The target is the putative sigma-54 modulation protein from Vibrio caribbeanicus; the sequence shown may be one domain of it.

Target sequence: MKINITGKNIEVTSAIRTHIESKFKKLEKWQADIISCQTSFCEEPNKQKKFEAIITVPKGQLFASAVNDDLYIAVNEVEQKLERQLNKLRHKPEARRTDKPELFEETE

Starting binder, an 80-residue minibinder: SGLSEDEQESYEFLQRMAPTLEEQIRDLKRKIRRFERRFPGGDASRAQERFYRMLKRNYREAKAQLVEVRAMIAGYEALL

Computed backbone of the complex, before any changes:
């Protein structure tokens, strides 16, 4: 999964990159076909941190944002929001695995 | 015509992201040029060279990201 990270007025350091990459790698658990992730963070006028992300999957794009005094918490909230949206996509038609698998039964 | 509420949020985010990336690309290019002027013969320390390679990686990624962001913006604008 390719994760792009932009910081407005804040330098993208190795520490910030590692944190975002670690959290967003968990999304692959829910959707193996994530094509790309575009993320951005900035400091709001009231010292709050805003984190925003768009992920691209075969069925489209999913967006989430969060604001918090702690950037770590904002990233976590965005990741959780995206997990919920990805979980909804897994319940869409083409390959449902809900309560009961459809299998062919074969006997000789 | 018209975007859903979710699509409008994505479009507005991308519209903000594009100029941020443009500014970052200019800033990264400036930092890279400054490094190359300071160390023209490759006499930087290992730590300074790692920082330089991080700048170059960030620059390549920001340029690639801007292409993707602009394509997404154009996609939304075609729906308007």
């Amino acid at each position: 999964m390719k994760i792009n990270i932009t910081g407005k007025n804040i330098e993208v350091t190795s520490a910030i990159r590692t944190h975002i990459e670690s959290k967003f790698k968990k999304l692959e658990k829910w959707q193996a076909d994530i094509i790309s992730c575009q993320t951005s963070f900035c400091e709001e006028p009231n010292k709050q941190k805003k984190f925003e992300a768009i992920i691209t999957v075969p069925k489209g794009q999913l967006f989430a944002s969060a604001v918090n005094d702690d950037l770590y918490i904002a990233v976590n909230e965005v990741e959780q929001k995206l997990e919920r949206q990805l979980n909804k996509l897994r319940h869409k038609p083409e390959a449902r695995r809900t309560d009961k698998p459809e299998l062919f039964e074969e006997t000789e | 015509s018209g975007l859903s509420e979710d699509e409008q949020e994505s479009y507005e985010f991308l519209q903000r992201m594009a100029p941020t990336l443009e500014e970052q690309i200019r800033d990264l290019k400036r930092k890279i040029r400054r490094f190359e002027r300071r160390f023209p013969g490759g006499d930087a320390s290992r730590a300074q060279e790692r920082f330089y390679r991080m700048l170059k990686r960030n620059y390549r990624e920001a340029k690639a990201q801007l292409v993707e962001v602009r394509a997404m913006i154009a996609g939304y604008e075609a729906l308007l």

Everything said here about structure and binding is inferred by computation; none of it was observed in an experiment.

If Q24M is introduced into the starting binder, the predicted verdict for binding is essentially no change. Residue 24 is on the binder's helix 1, where Gln24 only grazes the target's Gly7. Met24 reaches the target's Thr6 instead and packs against it. That swaps a marginal polar neighbor for a modest greasy contact, and a small contact at the edge of a strand probably isn't worth much either way. The starting binder remains the parent, meaning the best design so far, against which each new variant is compared.

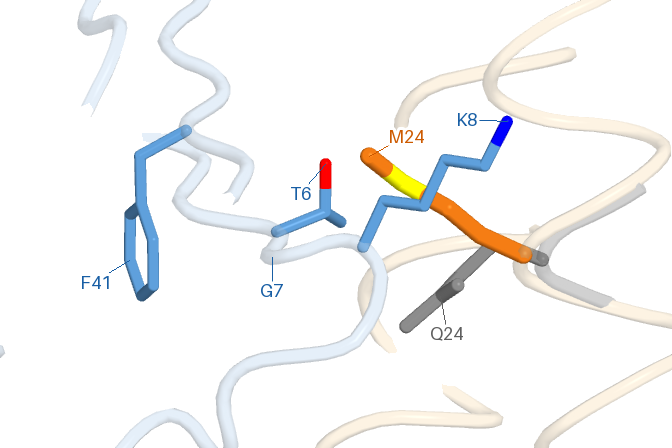
Q24M in close-up, the old binder laid onto the new pose, with the old side chain gray, the new one orange and target residues Thr6, Gly7, Lys8 and Phe41 blue. Only one of the repeated predictions is pictured each time, with dashes for its possible hydrogen bonds; the text counts only contacts that most of the models share.

For the M72R variant, predicted binding to the target deteriorates. In the parent, Met72 sits on helix 2 and packs on the target's Gln38, a strand residue. With Arg72 the model doesn't settle on a placement it can trust, so there are no new contacts to read. The nearby target surface is polar, which doesn't obviously rule out a charged side chain, so the contacts leave this loss unexplained. Met72 stays.

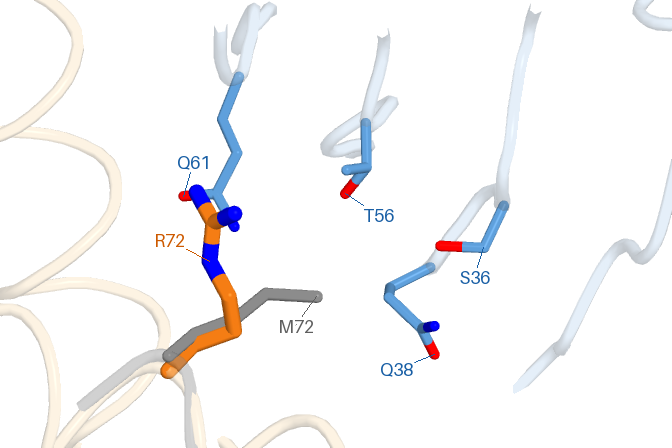
M72R in close-up, the variant laid onto the earlier design's pose, with target residues Ser36, Gln38, Thr56 and Gln61.

Next, L21A: the binder is predicted to outperform the parent. Leu21, on helix 1, packs on the target's Thr6. Ala21 is too short to hold that contact and has no stable one of its own. Elsewhere, the binder's Glu61 gains a hydrogen bond to the backbone of the target's Ile5, while Gln65 and Glu68 each lose one to Gln38. So the contact count doesn't explain the gain by itself. A reasonable inference is that a bulky side chain is a poor fit here and that losing it lets helix 2 sit better. L21A is carried forward, and the variant with Ala21 is the new parent.

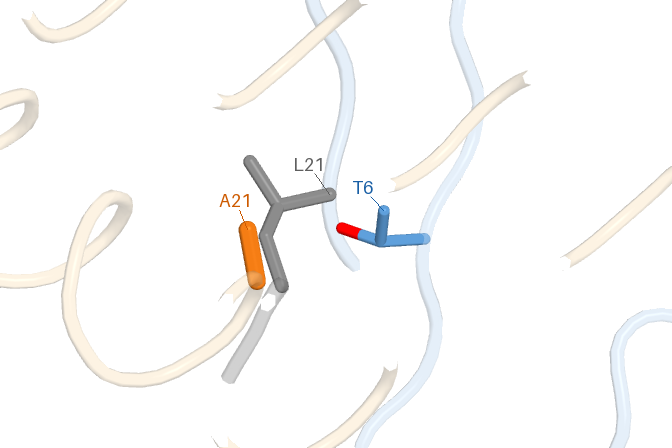
L21A in close-up, with target residue Thr6.

The binder bearing L14Y underperforms the parent in the prediction. Leu14 is on helix 1 and packs on the target's Ile54, one greasy side chain against another. Tyr14 still packs on Ile54, so the contact survives on paper. Around it, the binder's Glu23 picks up packing on Lys8 and Gln65 regains a hydrogen bond to Gln38, but Met72 loses its packing on Gln61. My inference is that the larger, partly polar Tyr suits this greasy spot less well than the compact Leu. The parent keeps Leu14.

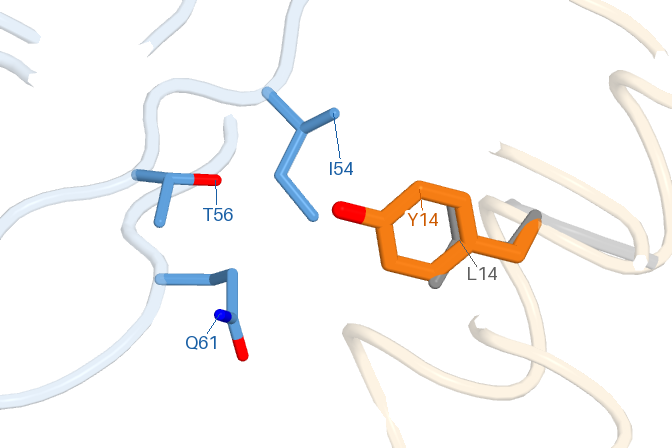
L14Y in close-up, with target residues Ile54, Thr56 and Gln61.

Variant N58Y on the binder: modelled affinity falls sharply relative to the parent. Asn58, on helix 2, does several jobs at once. Its side chain hydrogen-bonds to the backbone of the target's Val12, it packs on Val12, and it hydrogen-bonds to Arg17 as well. For Tyr58 the prediction gives no placement worth trusting, so none of those contacts can be assumed to survive. Tyr is much larger than Asn and lacks its amide, which probably makes it a poor replacement in such a closely engaged spot. Asn58 stays.

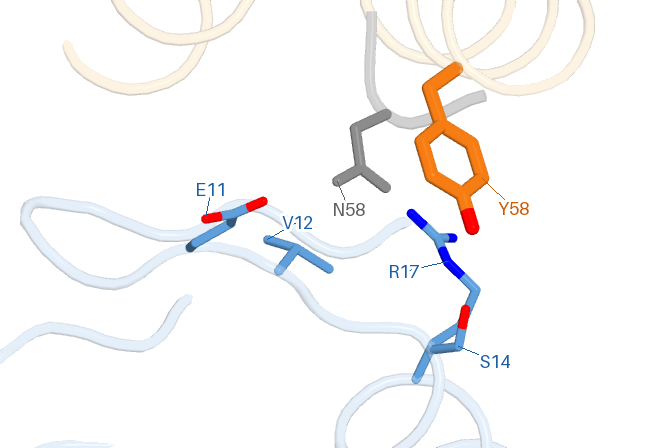
N58Y in close-up, with target residues Glu11, Val12, Ser14 and Arg17.

Give the binder Q65K, and it is expected to bind the target much worse. Gln65 is on helix 2, facing two target strands. Its side chain hydrogen-bonds to the backbone of Asn4 and Thr39 and to Thr6, and it packs on Asn4, Thr6 and Gln38. Lys65 leaves the model without a dependable pose. Lys is long and positively charged where Gln is neutral and carries an amide, so it likely can't stand in for that set of hydrogen bonds. The parent is unchanged.

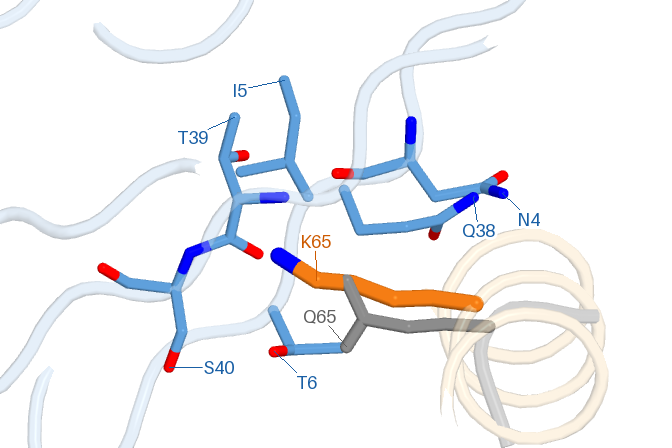
Q65K in close-up, the variant laid onto the earlier design's pose, with target residues Asn4, Ile5, Thr6, Gln38, Thr39 and Ser40.

If E61K is introduced, the predicted verdict for binding is a severe impairment. Glu61, on helix 2, forms a salt bridge with the target's Arg17 and hydrogen-bonds to the backbone of Ile5. It also has a like charge nearby, the target's Glu21. Lys61 could in principle get along with Glu21, but it puts a positive charge next to Arg17, and the model no longer finds a reliable pose. The inference is that pairing with Arg17 matters more than easing the tension with Glu21. Glu61 stays.

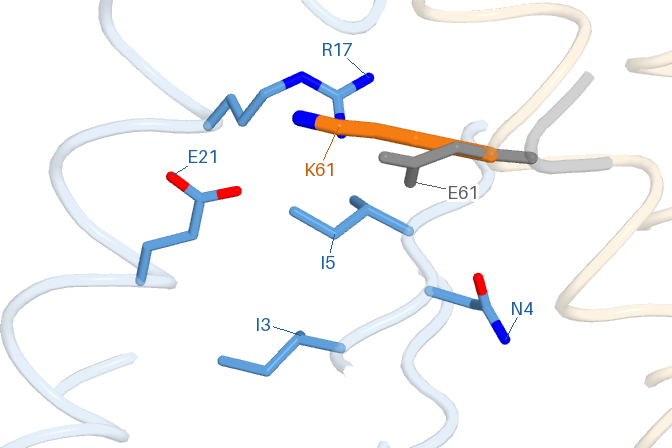
E61K in close-up, the variant laid onto the earlier design's pose, with target residues Ile3, Asn4, Ile5, Arg17 and Glu21.

For the F13A variant, predicted binding to the target improves. Phe13 is on helix 1 and packs on the target's Glu52, Ala53, Ile54 and Phe63. Ala13 keeps only Ile54 and Phe63. In exchange, the binder's Met17, one turn along the same helix, gains packing on Glu52, Ala53 and Ile54. The likely reading is that trimming the big ring makes room for Met17 to cover the same patch. F13A is carried forward, so the parent now has Ala13 and Ala21.

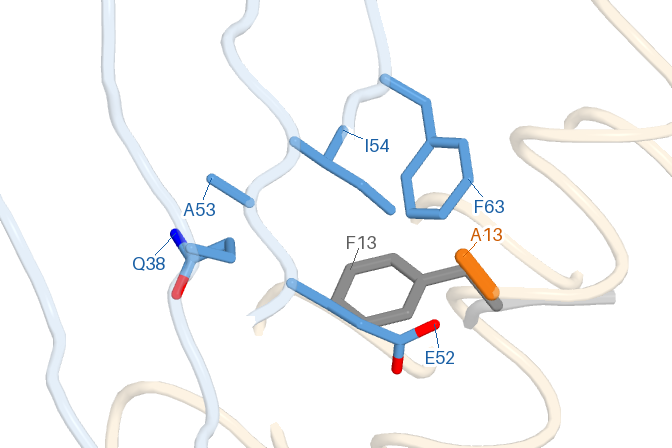
F13A in close-up, with target residues Gln38, Glu52, Ala53, Ile54 and Phe63.

Next, Q65F: the binder is predicted to fall far short of the parent. In the current parent, Gln65 packs on Asn4 and Thr6, and hydrogen-bonds to Thr6 and to the backbone of Thr39. Phe65 does find a place, packing on Thr6, Gln38, Thr39 and Ser40, but it can't make a side-chain hydrogen bond. Met17 also loses its packing on Gln38 and Thr39, and the binder's Lys31 loses a salt bridge with Glu11, while Met54 gains packing on Glu11. More surface touched, yet a worse prediction: on this polar patch, lost hydrogen bonds probably outweigh the added packing. Gln65 stays.

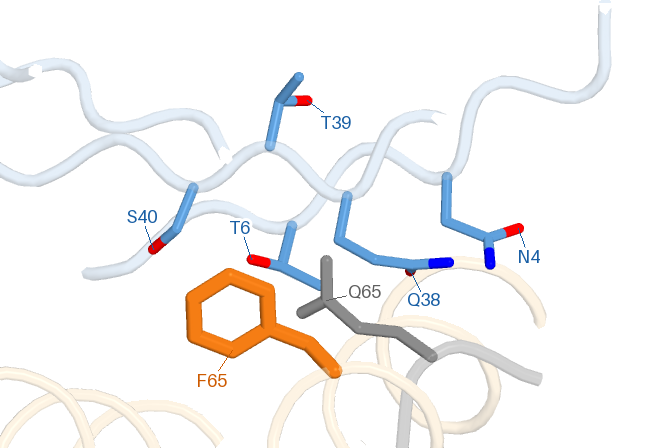
Q65F in close-up, with target residues Asn4, Thr6, Gln38, Thr39 and Ser40.

The binder bearing K31H and M72E together underperforms the parent by a wide margin in the prediction. Lys31, on helix 1, makes a salt bridge with the target's Glu11, and Met72, on helix 2, packs on Gln61. Neither His31 nor Glu72 ends up in a position the model is confident about. His is usually less positively charged than Lys, so a weaker pairing with Glu11 is one plausible cause. But the two substitutions arrive together, and this result can't say which one does the damage. Both are dropped.

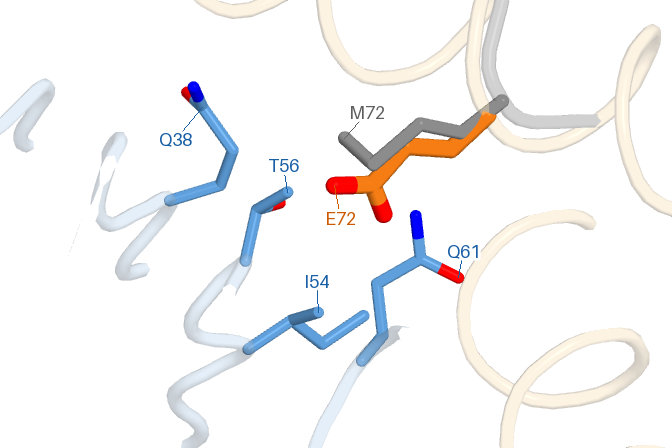
M72E, from the variant carrying K31H and M72E, in close-up and laid onto the earlier design's pose, with target residues Gln38, Ile54, Thr56 and Gln61.

Variant E61D on the binder: modelled affinity increases relative to the parent. Asp61 keeps the salt bridge with the target's Arg17 and the hydrogen bond to the backbone of Ile5, and adds packing on Asn4. There is a price elsewhere: Met17 loses its packing on Ala53, and Lys31 loses its salt bridge with Glu11. Asp has the same charge as Glu on a shorter side chain, and that shorter reach probably suits this spot. E61D is carried forward, joining Ala13 and Ala21 in the parent.

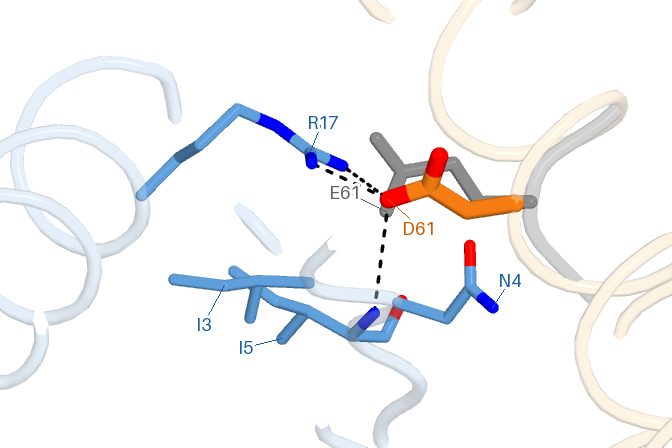
E61D in close-up, with target residues Ile3, Asn4, Ile5 and Arg17.

Give the binder Q65Y, and it is expected to bind the target much worse. The parent's Gln65 still packs on Asn4 and Thr6, with hydrogen bonds to Thr6 and the backbone of Thr39. Tyr65 has a hydroxyl, so it isn't purely greasy, yet the model can't place it with confidence. The inference is that some polarity isn't enough here, and that a bulky ring is a poor substitute for a slim amide side chain. Gln65 stays again.

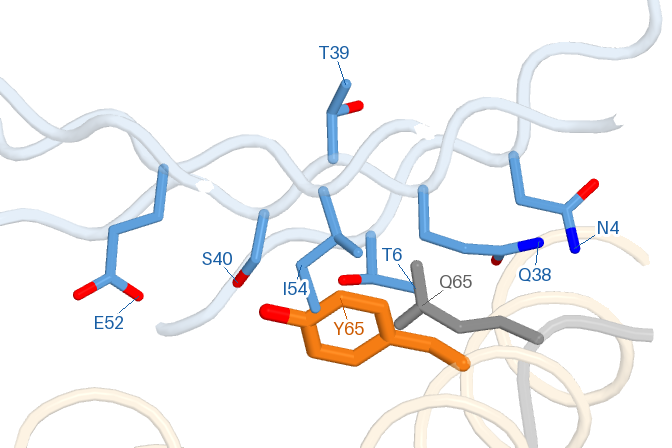
Q65Y in close-up, with target residues Asn4, Thr6, Gln38, Thr39, Ser40, Glu52 and Ile54.

If F51K and M72E are introduced together, the predicted verdict for binding is improvement. Phe51, on helix 2, makes only slight contact with the target's Glu11, whereas Lys51 forms a salt bridge with it. At position 72, Met's packing on Gln61 gives way to Glu72's hydrogen bonds to Gln38 and Gln61. Nearby, Glu68 gains hydrogen bonds to Asn4 and Gln38, and Val69 gains packing on Gln38. Opposite charge facing Glu11 and a polar side chain facing two Gln residues both make chemical sense, but the gain belongs to the pair, since neither is tested alone. Both are carried forward.

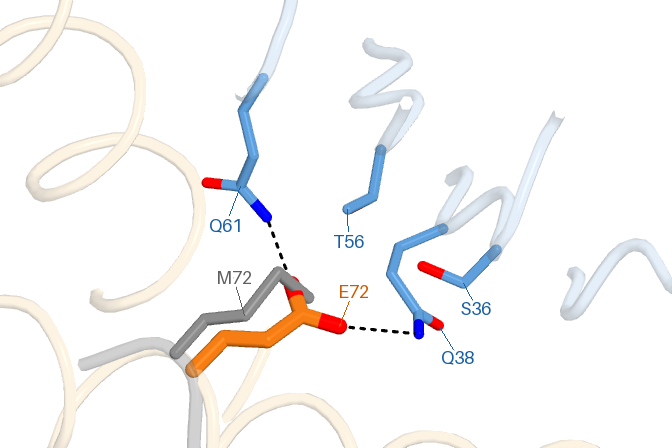
M72E, from the variant carrying F51K and M72E, in close-up with target residues Ser36, Gln38, Thr56 and Gln61.

For the L14K variant, predicted binding to the target deteriorates badly. Lys14 still packs on the target's Ile54 and even adds a hydrogen bond to Gln61. Glu23 gains packing on Lys8 and Glu68 a hydrogen bond to Ser36, while Val69 loses its packing on Gln38 and Tyr76 its packing on Gln61. The tally looks balanced, but the prediction isn't. Probably the cost of holding a charged side chain against greasy Ile54 outweighs the extra hydrogen bond. Leu14 stays.

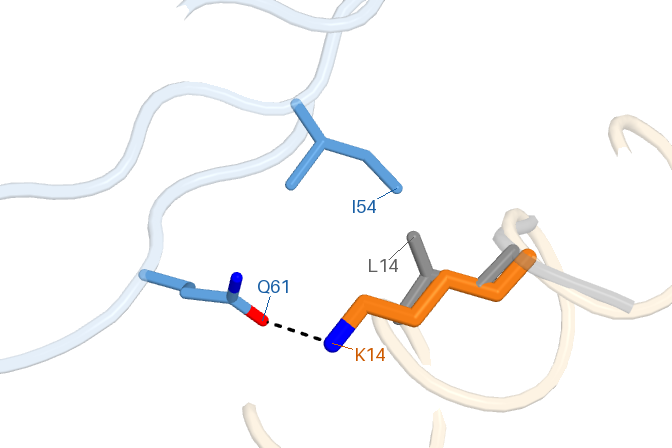
L14K in close-up, with target residues Ile54 and Gln61.

Next, R16N: the binder is predicted to underperform the parent. Arg16, on helix 1, forms a salt bridge with the target's Glu52, although the like-charged Lys50 is also close. Asn16 is shorter and neutral, and makes no lasting contact with the target. Glu72 also loses its hydrogen bond to Gln38. Losing the charge pairing with Glu52 likely costs more than is gained by getting away from Lys50. Arg16 stays.

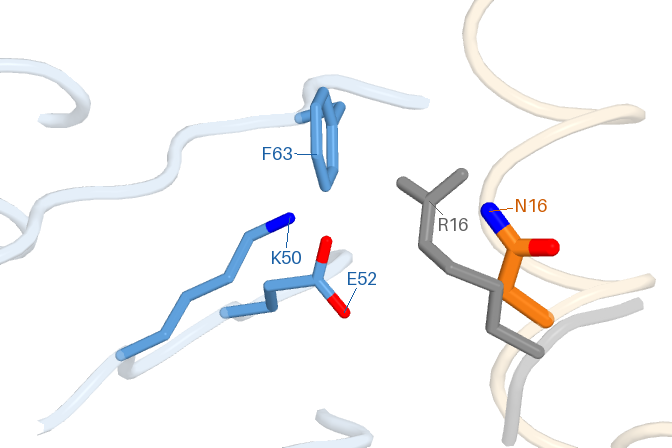
R16N in close-up, with target residues Lys50, Glu52 and Phe63.

The binder bearing R16K and Q65E falls far below the parent in the prediction. Arg16 contributes the salt bridge with Glu52, and Gln65 its hydrogen bonds to Thr6 and the backbone of Thr39. Neither new side chain gets a trustworthy placement. R16K preserves the positive charge, while Q65E puts a negative charge where a neutral amide had been, so the latter is the more obvious suspect. That is only a suspicion, as the two aren't separated. The parent is unchanged.

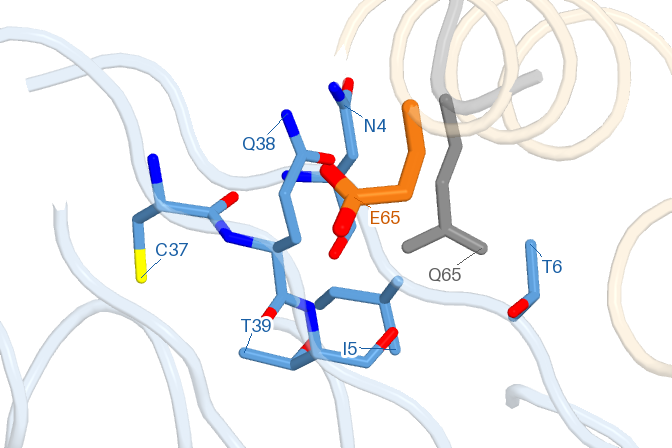
Q65E, from the variant carrying R16K and Q65E, in close-up and laid onto the earlier design's pose, with target residues Asn4, Ile5, Thr6, Cys37, Gln38 and Thr39.

Variant A21L on the binder, which puts the original residue back: modelled affinity drops sharply relative to the parent. Leu21 packs on the target's Thr6 again, and Gln65 gains a hydrogen bond to Gln38. Against that, Asp61 loses its hydrogen bond to the backbone of Ile5, Met17 its packing on Glu52, and Gln24 its packing on Gly7. This fits the earlier inference that bulk at position 21 disturbs better contacts around it. Ala21 stays.

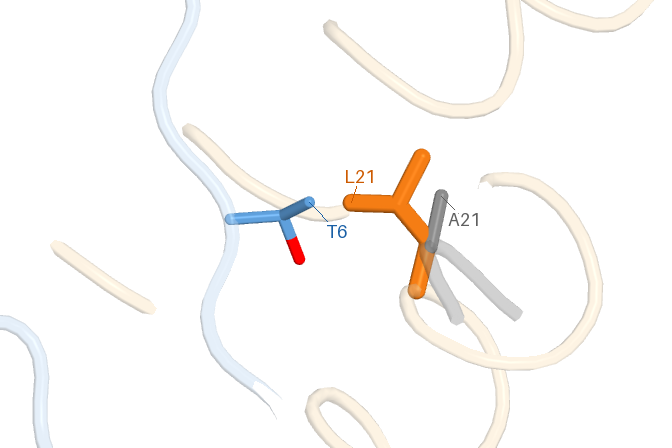
A21L in close-up, with target residue Thr6.

Give the binder N58D, and it is expected to bind the target much worse. Asp58 forms a salt bridge with the target's Arg17, which sounds like an upgrade. But both of Asn58's contacts with Val12 disappear, the backbone hydrogen bond included. Lys51 also loses its salt bridge with Glu11, Met54 its packing on Glu11, and Arg57 its packing on Arg17; Glu23 gains packing on Lys8. Asp61 already pairs with Arg17, so a second acid probably adds little to offset those losses. Asn58 stays.

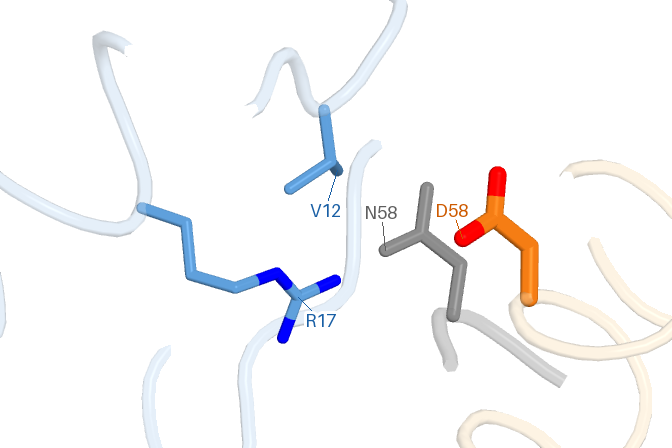
N58D in close-up, with target residues Val12 and Arg17.

If N58Y and A62L are introduced together, the predicted verdict for binding is a severe impairment. Asn58 has the Val12 and Arg17 contacts already described, while Ala62, also on helix 2, just grazes the target's Thr6. Neither Tyr58 nor Leu62 is placed with any confidence. N58Y was already heavily unfavorable alone in an earlier parent, so it may account for much of this, but what A62L contributes remains unknown. Both are dropped.

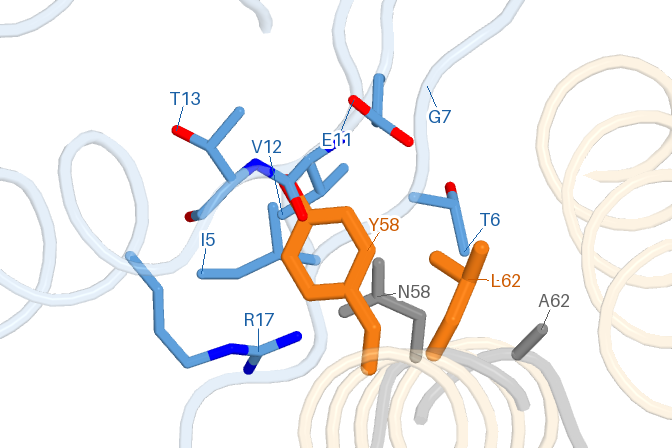
N58Y and A62L in close-up, the variant laid onto the earlier design's pose, with target residues Ile5, Thr6, Gly7, Glu11, Val12, Thr13 and Arg17.

The best design overall is therefore the parent carrying F13A, L21A, F51K, E61D and M72E, with predicted binding far better than that of the starting binder.

Final binder sequence: SGLSEDEQESYEALQRMAPTAEEQIRDLKRKIRRFERRFPGGDASRAQERKYRMLKRNYRDAKAQLVEVRAEIAGYEALL

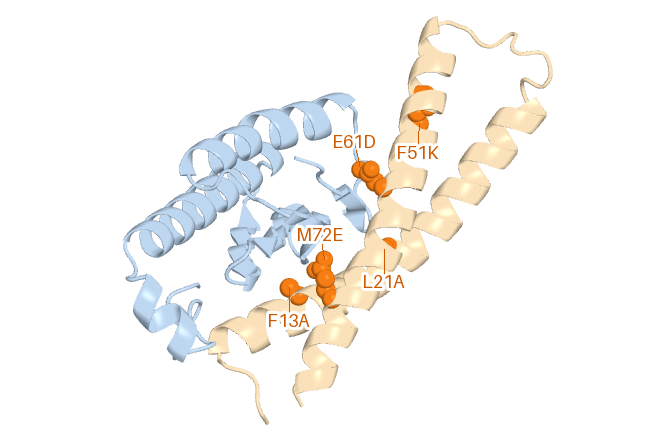
The whole final complex, target pale blue and binder pale orange, with the side chains that differ from the start shown as orange spheres.

So what does this target want from a binder? The predictions favor a helix 2 that is mostly polar and closely matched to its neighbors. Position 65 wants Gln: Lys, Phe and Tyr all do much worse, and Glu fails too, though only tested alongside R16K. Position 58 wants Asn, which serves Val12 and Arg17 together; Asp wins a salt bridge and still loses badly. Position 61 wants an acid facing Arg17, with Asp favored over Glu and Lys strongly disfavored.

On helix 1, position 14 wants compact, greasy Leu against Ile54, not Tyr and especially not Lys. Position 16 favors Arg, pairing with Glu52; Asn is worse, and Lys hasn't been judged alone. Positions 13 and 21 favor Ala over the larger Phe and Leu, apparently because neighbors such as Met17 and residue 61 then engage better. Position 24 looks forgiving, at least between Gln and Met in the starting binder.

Lys51 facing Glu11 and Glu72 facing Gln38 and Gln61 are favored as a pair. Glu72 did poorly when it came with K31H, and Arg72 was worse than Met72, so treat position 72 as dependent on context. Above all, avoid trading a well-placed hydrogen bond for bulk or an extra charge: several variants here gain a contact and are still predicted to bind worse.